An arginine projected from a helix at one end of the site, offering a binder both a positive charge and a long stem to lie against. It belonged to the target, a carbonic anhydrase from the leotiomyceta fungi, whose site also included exposed loop backbone and a patch of nonpolar side chains. All structures and effects on binding described here were computed, not measured.

Target sequence: MAPVPYETLLEQTHNPPPTIAEQVALGRVFETTLVITCVDFRLNPDQFLQTKPEDQILISRNPAGRVAPALQEVMLFDVFLGLKSVIVIHHTDCGGSQFKDADIREAHKCRLPDHSEIDNMVFGAFDNVEQSVRDDLHILKTSPYVPKRIADQCFGFVYDIKTGLLTPVDYNNHA

Starting minibinder, 72 residues: MTEEEIRFVENGLAKMRERLAMYEREKRDYIEEHAGKAGSEDYNFMVGYYDLLIEAARERIALYERLLAEAQ

A model of the two together, with the target as the first chain:
């Protein structure tokens, strides 16, 4: 499997959009939605969400699409980009269901026996994809870092990687 | 400014006024709900958070009002 050549990545061009400062100065009031989802390269979130720039959708990606590592982004976008809503999308056949955090910690503690900080590292593993969404919605709705107005506009979905369907996950089943 | 640009700024001004009203309402609700903790560090942090958002919104509103006034 050959890596993508660096020069191929650099050949992409586009017409530059106006700067954020230019847009704000001329009347743009950002009203954004943050989507948190997995880094899995089989996912194309802009495609399956059919996003357009005017939708003001911010896409954040991390392994397993977990909320905990993205809380700083919620804080930033609340103040800077008029964040209205957060959407959590986990997917079927996610690599996050294939490991346990403890196994990852153990592998690295074997290599780095003097690094006890590894015992506290979180890697995002989960057993049940629907429950992983509920757990992450719970973080958004209970974290002090998430204002109530945003917490009340947090929603979760499971993306079925085989069918392309998004199925909502009801947070009320968590309580 | 063109007519389209004027309408765009008018829309932004309306949105910022709604946002300011929202922040003011949330601040008021917070103060009423947490009056027994007035002066605490957490209370002062939350009031400060709303004050920063309110100030930024007022500054944006003033900017858009000036732009529209100059377009007359």
């Amino acid at each position: 499997m050959a890596p993508v050549p660096y020069e191929t990545l650099l050949e992409q061009t586009h017409n530059p959009p106006p700067t954020i400062a230019e847009q704000v100065a001329l009347g743009r009031v950002f009203e954004t939605t943050l989507v948190i989802t997995c880094v899995d390269f089989r996912l194309n979130p802009d495609q399956f969400l059919q996003t357009k720039p005017e939708d003001q959708i911010l896409i954040s990606r991390n392994p397993a699409g977990r909320v905990a590592p993205a809380l700083q982004e919620v804080m930033l976008f609340d103040v800077f980009l008029g964040l209205k809503s957060v959407i959590v999308i986990h997917h079927t056949d996610c690599g996050g269901s294939q490991f346990k955090d403890a196994d990852i910690r153990e592998a690295h503690k074997c290599r780095l026996p003097d690094h006890s900080e590894i015992d506290n590292m979180v890697f995002g593993a989960f057993d049940n994809v629907e429950q992983s969404v509920r757990d992450d919605l719970h973080i958004l709705k209970t974290s002090p870092y998430v204002p109530k107005r945003i917490a009340d506009q947090c929603f979760g979905f499971v993306y079925d990687i085989k069918t392309g369907l998004l199925t909502p996950v009801d947070y009320n089943n968590h309580a | 400014m063109t007519e389209e640009e004027i309408r765009f700024v008018e829309n932004g001004l309306a949105k910022m006024r709604e946002r300011l009203a929202m922040y003011e309402r949330e601040k008021r609700d917070y103060i009423e709900e947490h009056a027994g903790k007035a002066g605490s560090e957490d209370y002062n942090f939350m009031v400060g958070y709303y004050d920063l958002l309110i100030e930024a919104a007022r500054e944006r509103i003033a900017l858009y009002e000036r732009l529209l006034a100059e377009a007359q």

That arginine was Arg149. The binder's first helix met it with Met22, Tyr23 and Glu26, and also ran along the target from Leu26 to Glu31. The second helix faced target Asp78, Val79 and Val24. Each round altered the incumbent, the best design up to that point.

The first round, R60S, was predicted to destabilize the complex severely. Binder Arg60 had rested against target Val24, whereas the serine variant could not be placed with confidence. Serine was probably too short to reach across from the second helix.

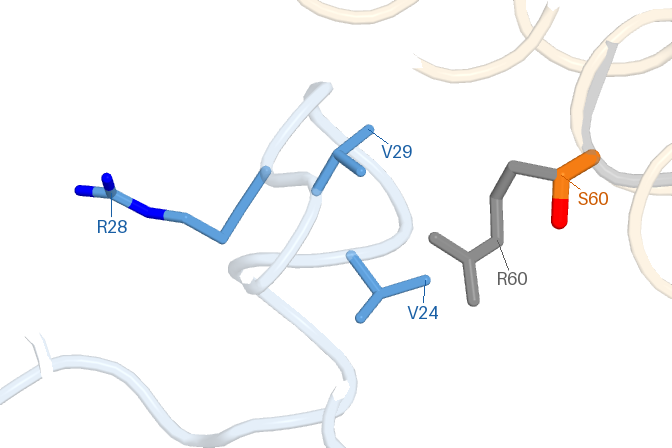
R60S laid onto the earlier pose, with the old side chain gray, the new one orange, and target Val24, Arg28 and Val29 blue. In every panel, a dashed line is a polar contact in that particular model; the text goes by what most predictions agree on, which may be fewer bonds.

Y23L also brought a large predicted destabilization. The binder's Tyr23 had lain against target Arg149, and with leucine no reliable binding mode emerged. An aromatic face can pair favorably with arginine, which a branched aliphatic group may have been unable to imitate.

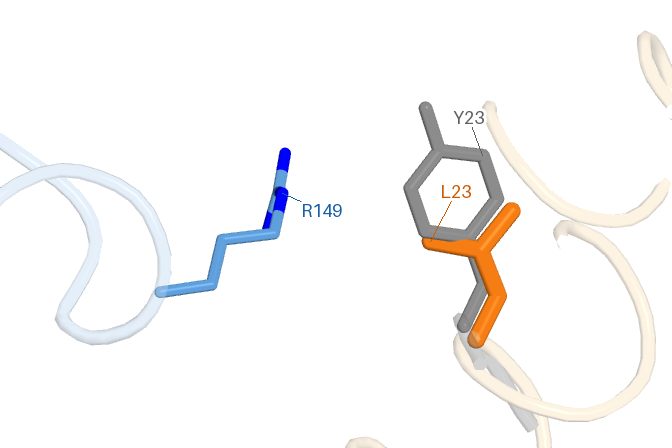
Y23L superimposed on the earlier pose, beside target Arg149.

In round three, G12L was predicted to destabilize the complex greatly. Binder Gly12 had just grazed target Gly27 and Val29, and the variant's position was uncertain. The lack of a side chain likely let the loop approach the first helix, leaving no room for leucine.

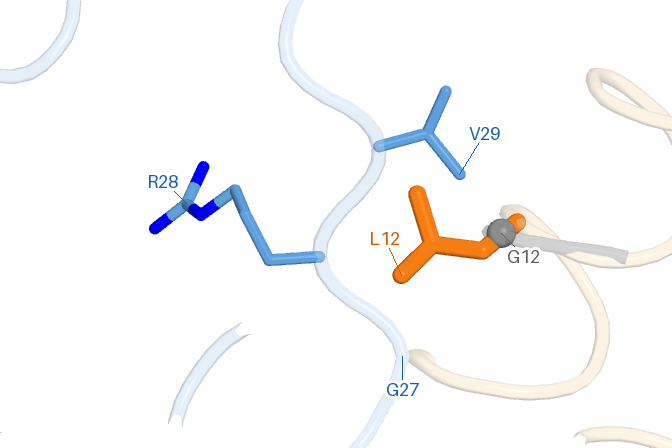
G12L overlaid on the earlier pose, with target Gly27, Arg28 and Val29.

With M22S, the modelled complex was less stable, though the drop was smaller. Binder Met22 had leaned on target Arg149, and serine left the docking in doubt. A small polar group presumably could not cover the arginine's stem as methionine had.

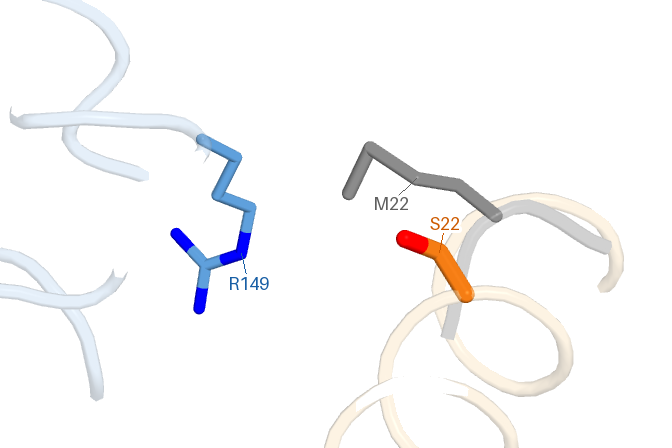
M22S next to target Arg149.

Round five paired D51R with R60H and was predicted to be strongly destabilizing. Binder Asp51 had no consistent partner, Arg60 had touched target Val24, and the double mutant found no convincing placement. The earlier serine result cast suspicion on position 60, but the charge reversal at 51 could not be excluded.

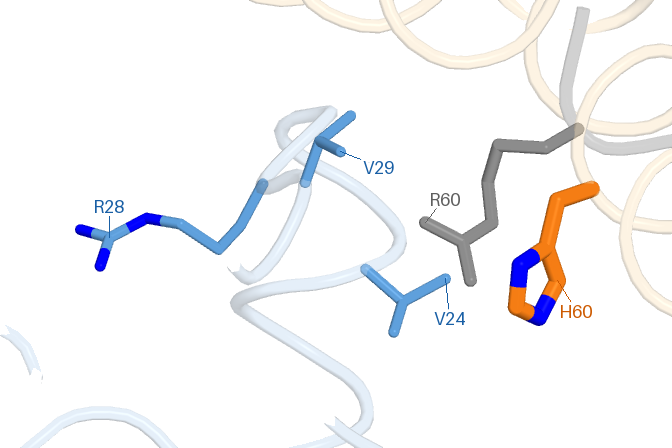
R60H with target Val24, Arg28 and Val29.

E26K sharply destabilized the computed complex. The binder's Glu26 had lain along target Arg149 and formed a salt bridge with it. Lysine gave no trustworthy structure to inspect, but the natural inference was that attraction had turned to repulsion.

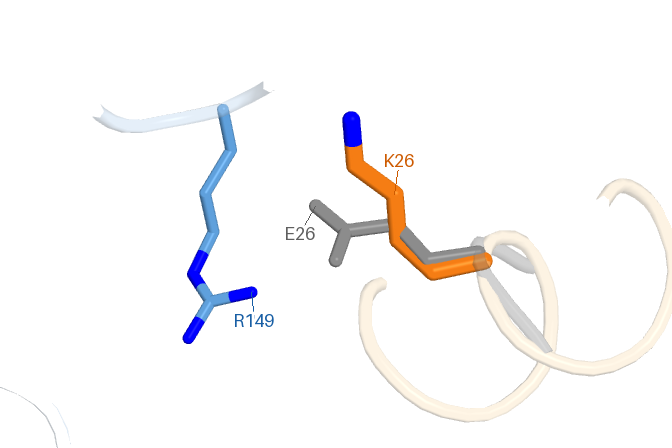
E26K laid onto the earlier pose, opposite target Arg149.

Next came Y49W, for which the predicted loss of stability was again large. Binder Tyr49 had hydrogen-bonded to target Asp78 and Arg149, while the tryptophan variant lacked a well-defined pose. The indole is bulkier and has no hydroxyl, and either difference could have mattered.

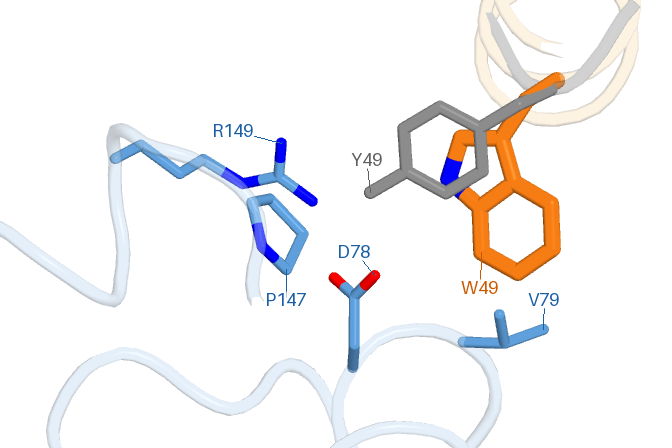
Y49W among target Asp78, Val79, Pro147 and Arg149.

Round eight combined F8N and K27L, which together were predicted to stabilize the complex. Binder Phe8 had covered target Leu26, Gly27 and Arg28, whereas Asn8 only brushed the first two. Neither lysine nor leucine at binder position 27 held a steady contact. Elsewhere, binder Glu5 and Val9 closed onto target Leu26 and binder Asp42 gained a hydrogen bond to target Tyr145, although binder Lys15 lost its salt bridge to target Glu31. Removing the ring may have let the binder settle differently, or leucine may have steadied its helix. The effects could not be separated, and both mutations entered the new incumbent.

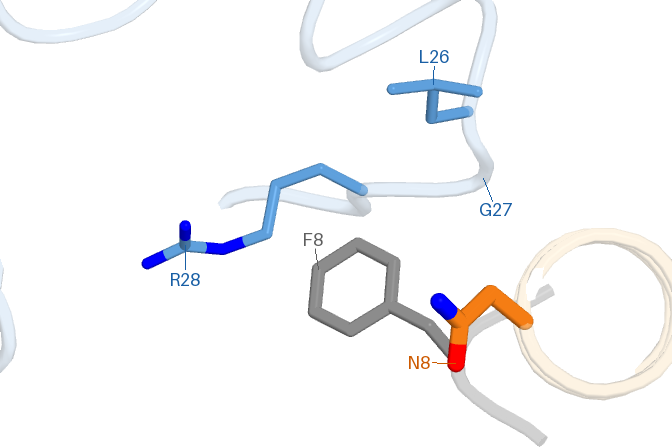
F8N alongside target Leu26, Gly27 and Arg28.

On that background, M22W was predicted to destabilize the complex. Tryptophan lay against target Arg149 as methionine had, the Lys15 salt bridge returned, and binder Tyr49 picked up a hydrogen bond to that arginine. However, binder Asp42 lost its bond to target Tyr145, and binder Phe45 came away from target Met75 and Tyr145. The larger ring may have shifted the second helix, at a cost the polar gains did not repay.

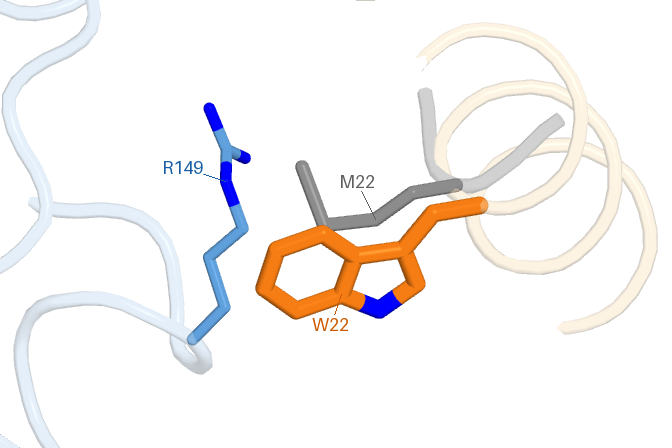
M22W against target Arg149.

A steep fall in predicted stability followed R19Y. Binder Arg19 had donated a hydrogen bond to the backbone of target Phe30, and the tyrosine variant could not be docked reliably. A rigid ring probably could not deliver a donor to the spot that flexible arginine had reached.

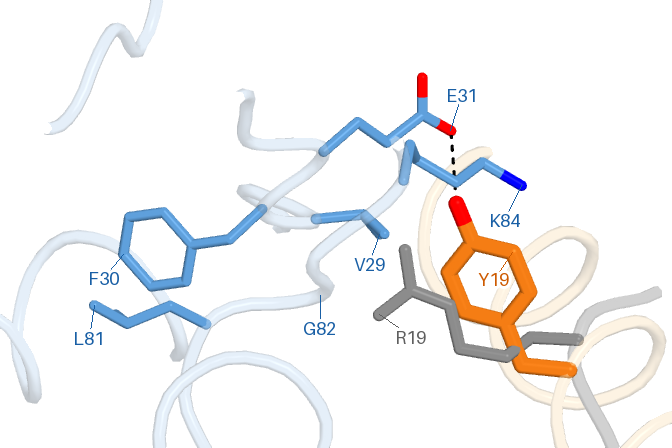
R19Y with target Val29, Phe30, Glu31, Leu81, Gly82 and Lys84.

Round eleven, K15A with D42I, destabilized the modelled complex. Binder Ala15 kept the lysine's contact with target Val29. Binder Asp42 had sat against target Pro144 and bonded to Tyr145, but isoleucine merely skimmed the proline, and binder Met46 also lost touch with that tyrosine. New links from binder Arg19 to target Glu31 and from binder Tyr49 to target Arg149 did not compensate. The loosening around Tyr145 was a plausible cause, though neither mutation was tested alone.

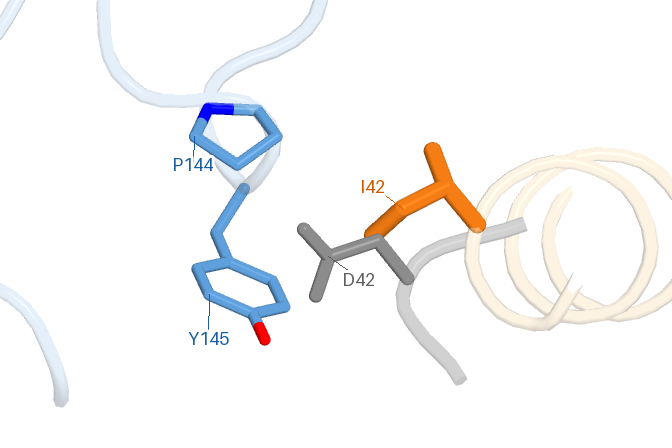
D42I near target Pro144 and Tyr145.

Y50F and R60Q, made together, were predicted to stabilize the complex, and both were carried forward. Binder Phe50 sat against target Pro147, which the tyrosine had scarcely reached. Binder Gln60 preserved what arginine had been doing in the incumbent, touching target Val24 and hydrogen-bonding to the backbone of target Arg28. Binder Tyr49 also gained contact with target Met75, as did binder Leu67 with target Ala25. Phenylalanine plausibly suited the nonpolar proline, and glutamine seemed to offer a reach and flexibility that serine and histidine lacked, but their separate contributions remained unknown.

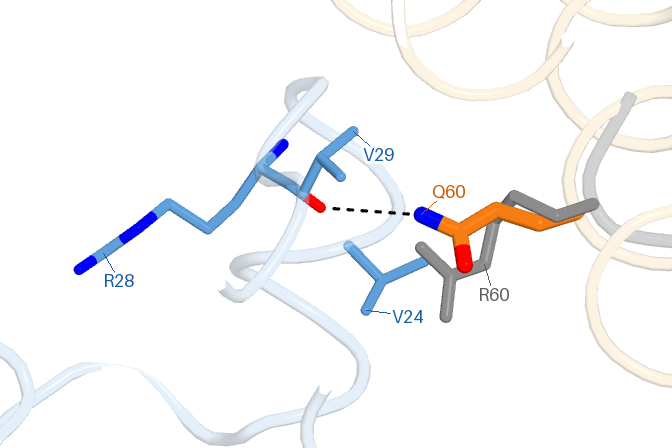
R60Q facing target Val24, Arg28 and Val29.

In round thirteen, Y49D was predicted to destabilize the complex heavily. Binder Tyr49 had nestled among target Met75, Asp78, Val79 and Pro147, hydrogen-bonded to the aspartate. The mutation put a negative charge beside that same carboxylate. Binder Asp42 and Met46 also parted from target Tyr145, and binder Phe50 from target Pro147. Taken with the tryptophan result, this suggested a niche fitted to tyrosine's size and hydroxyl.

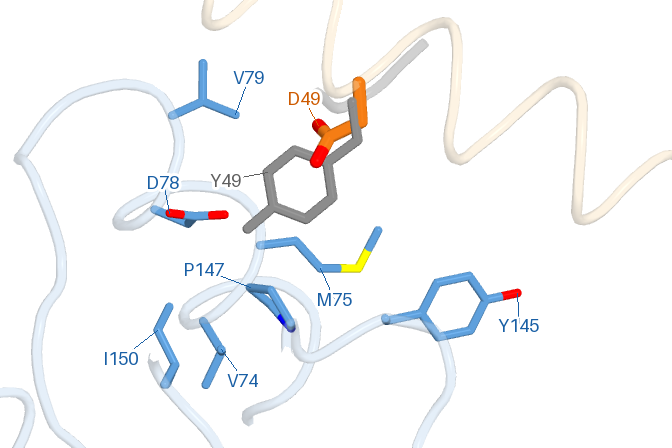
Y49D amid target Val74, Met75, Asp78, Val79, Tyr145, Pro147 and Ile150.

The pair M16F and F45L left the computed complex far less stable. Binder Met16 had contacted target Val29, and binder Phe45 had spanned target Met75 and Tyr145. With no dependable pose for the variant, crowding at the first position and lost coverage at the second were both possible.

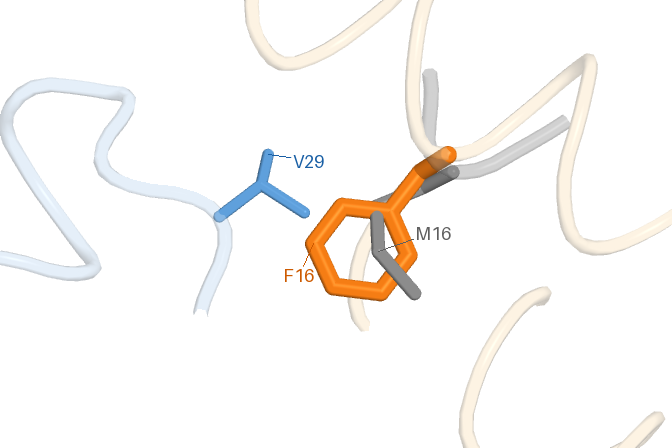
M16F beside target Val29.

A56V was predicted to stabilize the complex and became part of the incumbent. Binder Ala56 had made no lasting contact, while valine lightly touched target Val79, and binder Leu52, a turn away, now pressed on that residue too. This gain belonged to a single mutation, which probably helped fill out the nonpolar surface around the target valine.

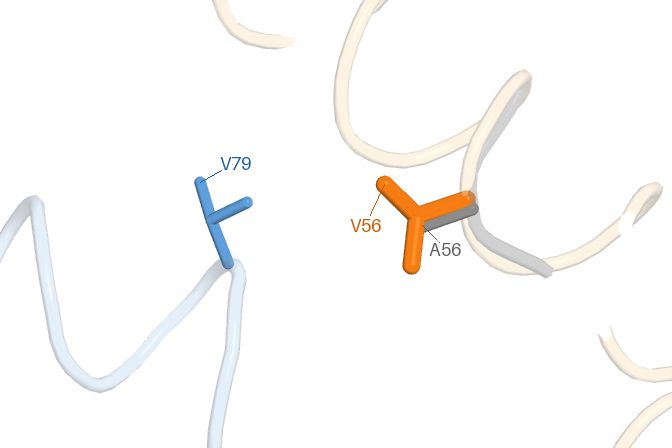
A56V near target Val79.

Round sixteen, F50Y with Q60R, produced a large predicted destabilization. With these starting residues restored, binder Tyr50 again only grazed target Pro147. Binder Arg60 stayed on target Val24 but lacked glutamine's bond to the target's Arg28 backbone, and binder Tyr64 lost its packing against the same valine. This supported the value of the earlier pair without showing which member mattered more.

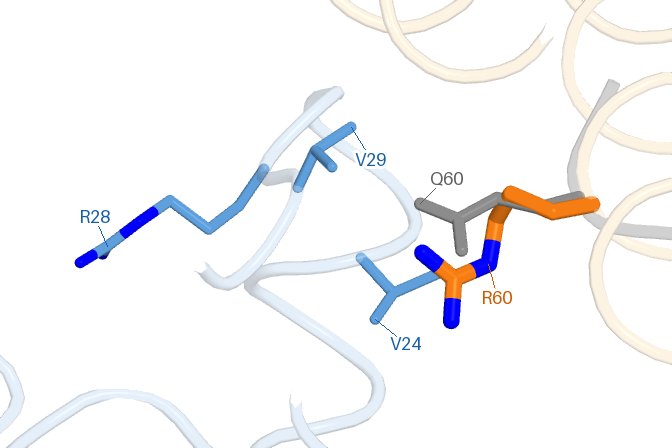
Q60R with target Val24, Arg28 and Val29.

E41D with L67K left predicted stability essentially unchanged, and the incumbent stayed. Neither acid at binder position 41 engaged the target steadily. Binder Lys67 kept leucine's contact with target Ala25 and reached Val24 as well, presumably through its aliphatic stem. Binder Val9 moved from target Leu26 to Ala25, and binder Val56 settled onto target Val79 and Phe80. Meanwhile binder Glu5 left target Leu26 and binder Gln60 left target Val24, so gains and losses apparently cancelled.

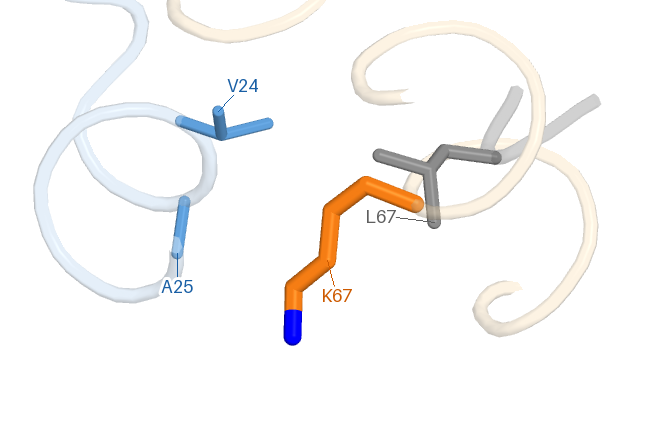
L67K next to target Val24 and Ala25.

The best design overall came from round fifteen and carried F8N, K27L, Y50F, A56V and R60Q. Its interface was modelled with confidence, and its complex was predicted to be far more stable than the starting one.

Final sequence: MTEEEIRNVENGLAKMRERLAMYERELRDYIEEHAGKAGSEDYNFMVGYFDLLIEVAREQIALYERLLAEAQ

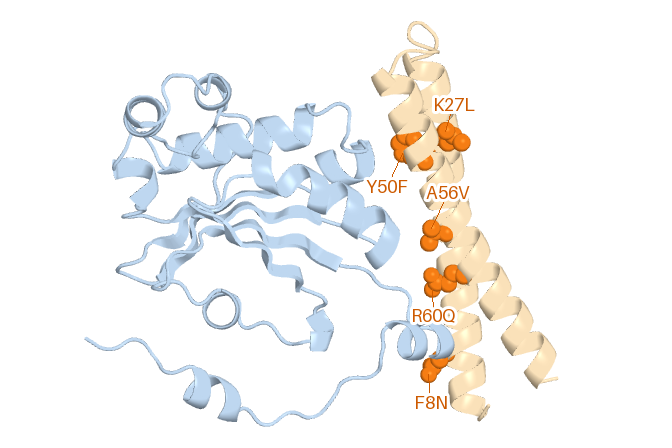
The whole final complex, with the target pale blue, the binder pale orange, and side chains that differ from the start as orange spheres.

On the binder's first helix, the predictions favored meeting target Arg149 with an acid at position 26 and methionine at 22. Tyrosine was preferred to leucine at 23, although it was not among the final contacts. Along the target loop they favored glycine at binder position 12, methionine at 16 against target Val29, and a long donor, binder Arg19, for the backbone of target Phe30.

On the second helix, they favored tyrosine at 49, bonded to target Asp78, within a nonpolar face of binder Phe45, Met46, Phe50, Leu52, Leu53 and Val56. Hydrogen bonds flanked that face, from binder Asp42 to target Tyr145 and from binder Gln60 and Tyr64 to the target backbone. The preferences at binder positions 8, 16, 27, 42, 45 and 50, and for glutamine at 60, rested on paired mutations. The changes to avoid, by these predictions, were like charges beside target Arg149 or Asp78, serine at binder positions 22 or 60, and added bulk at 12, 22 or 49.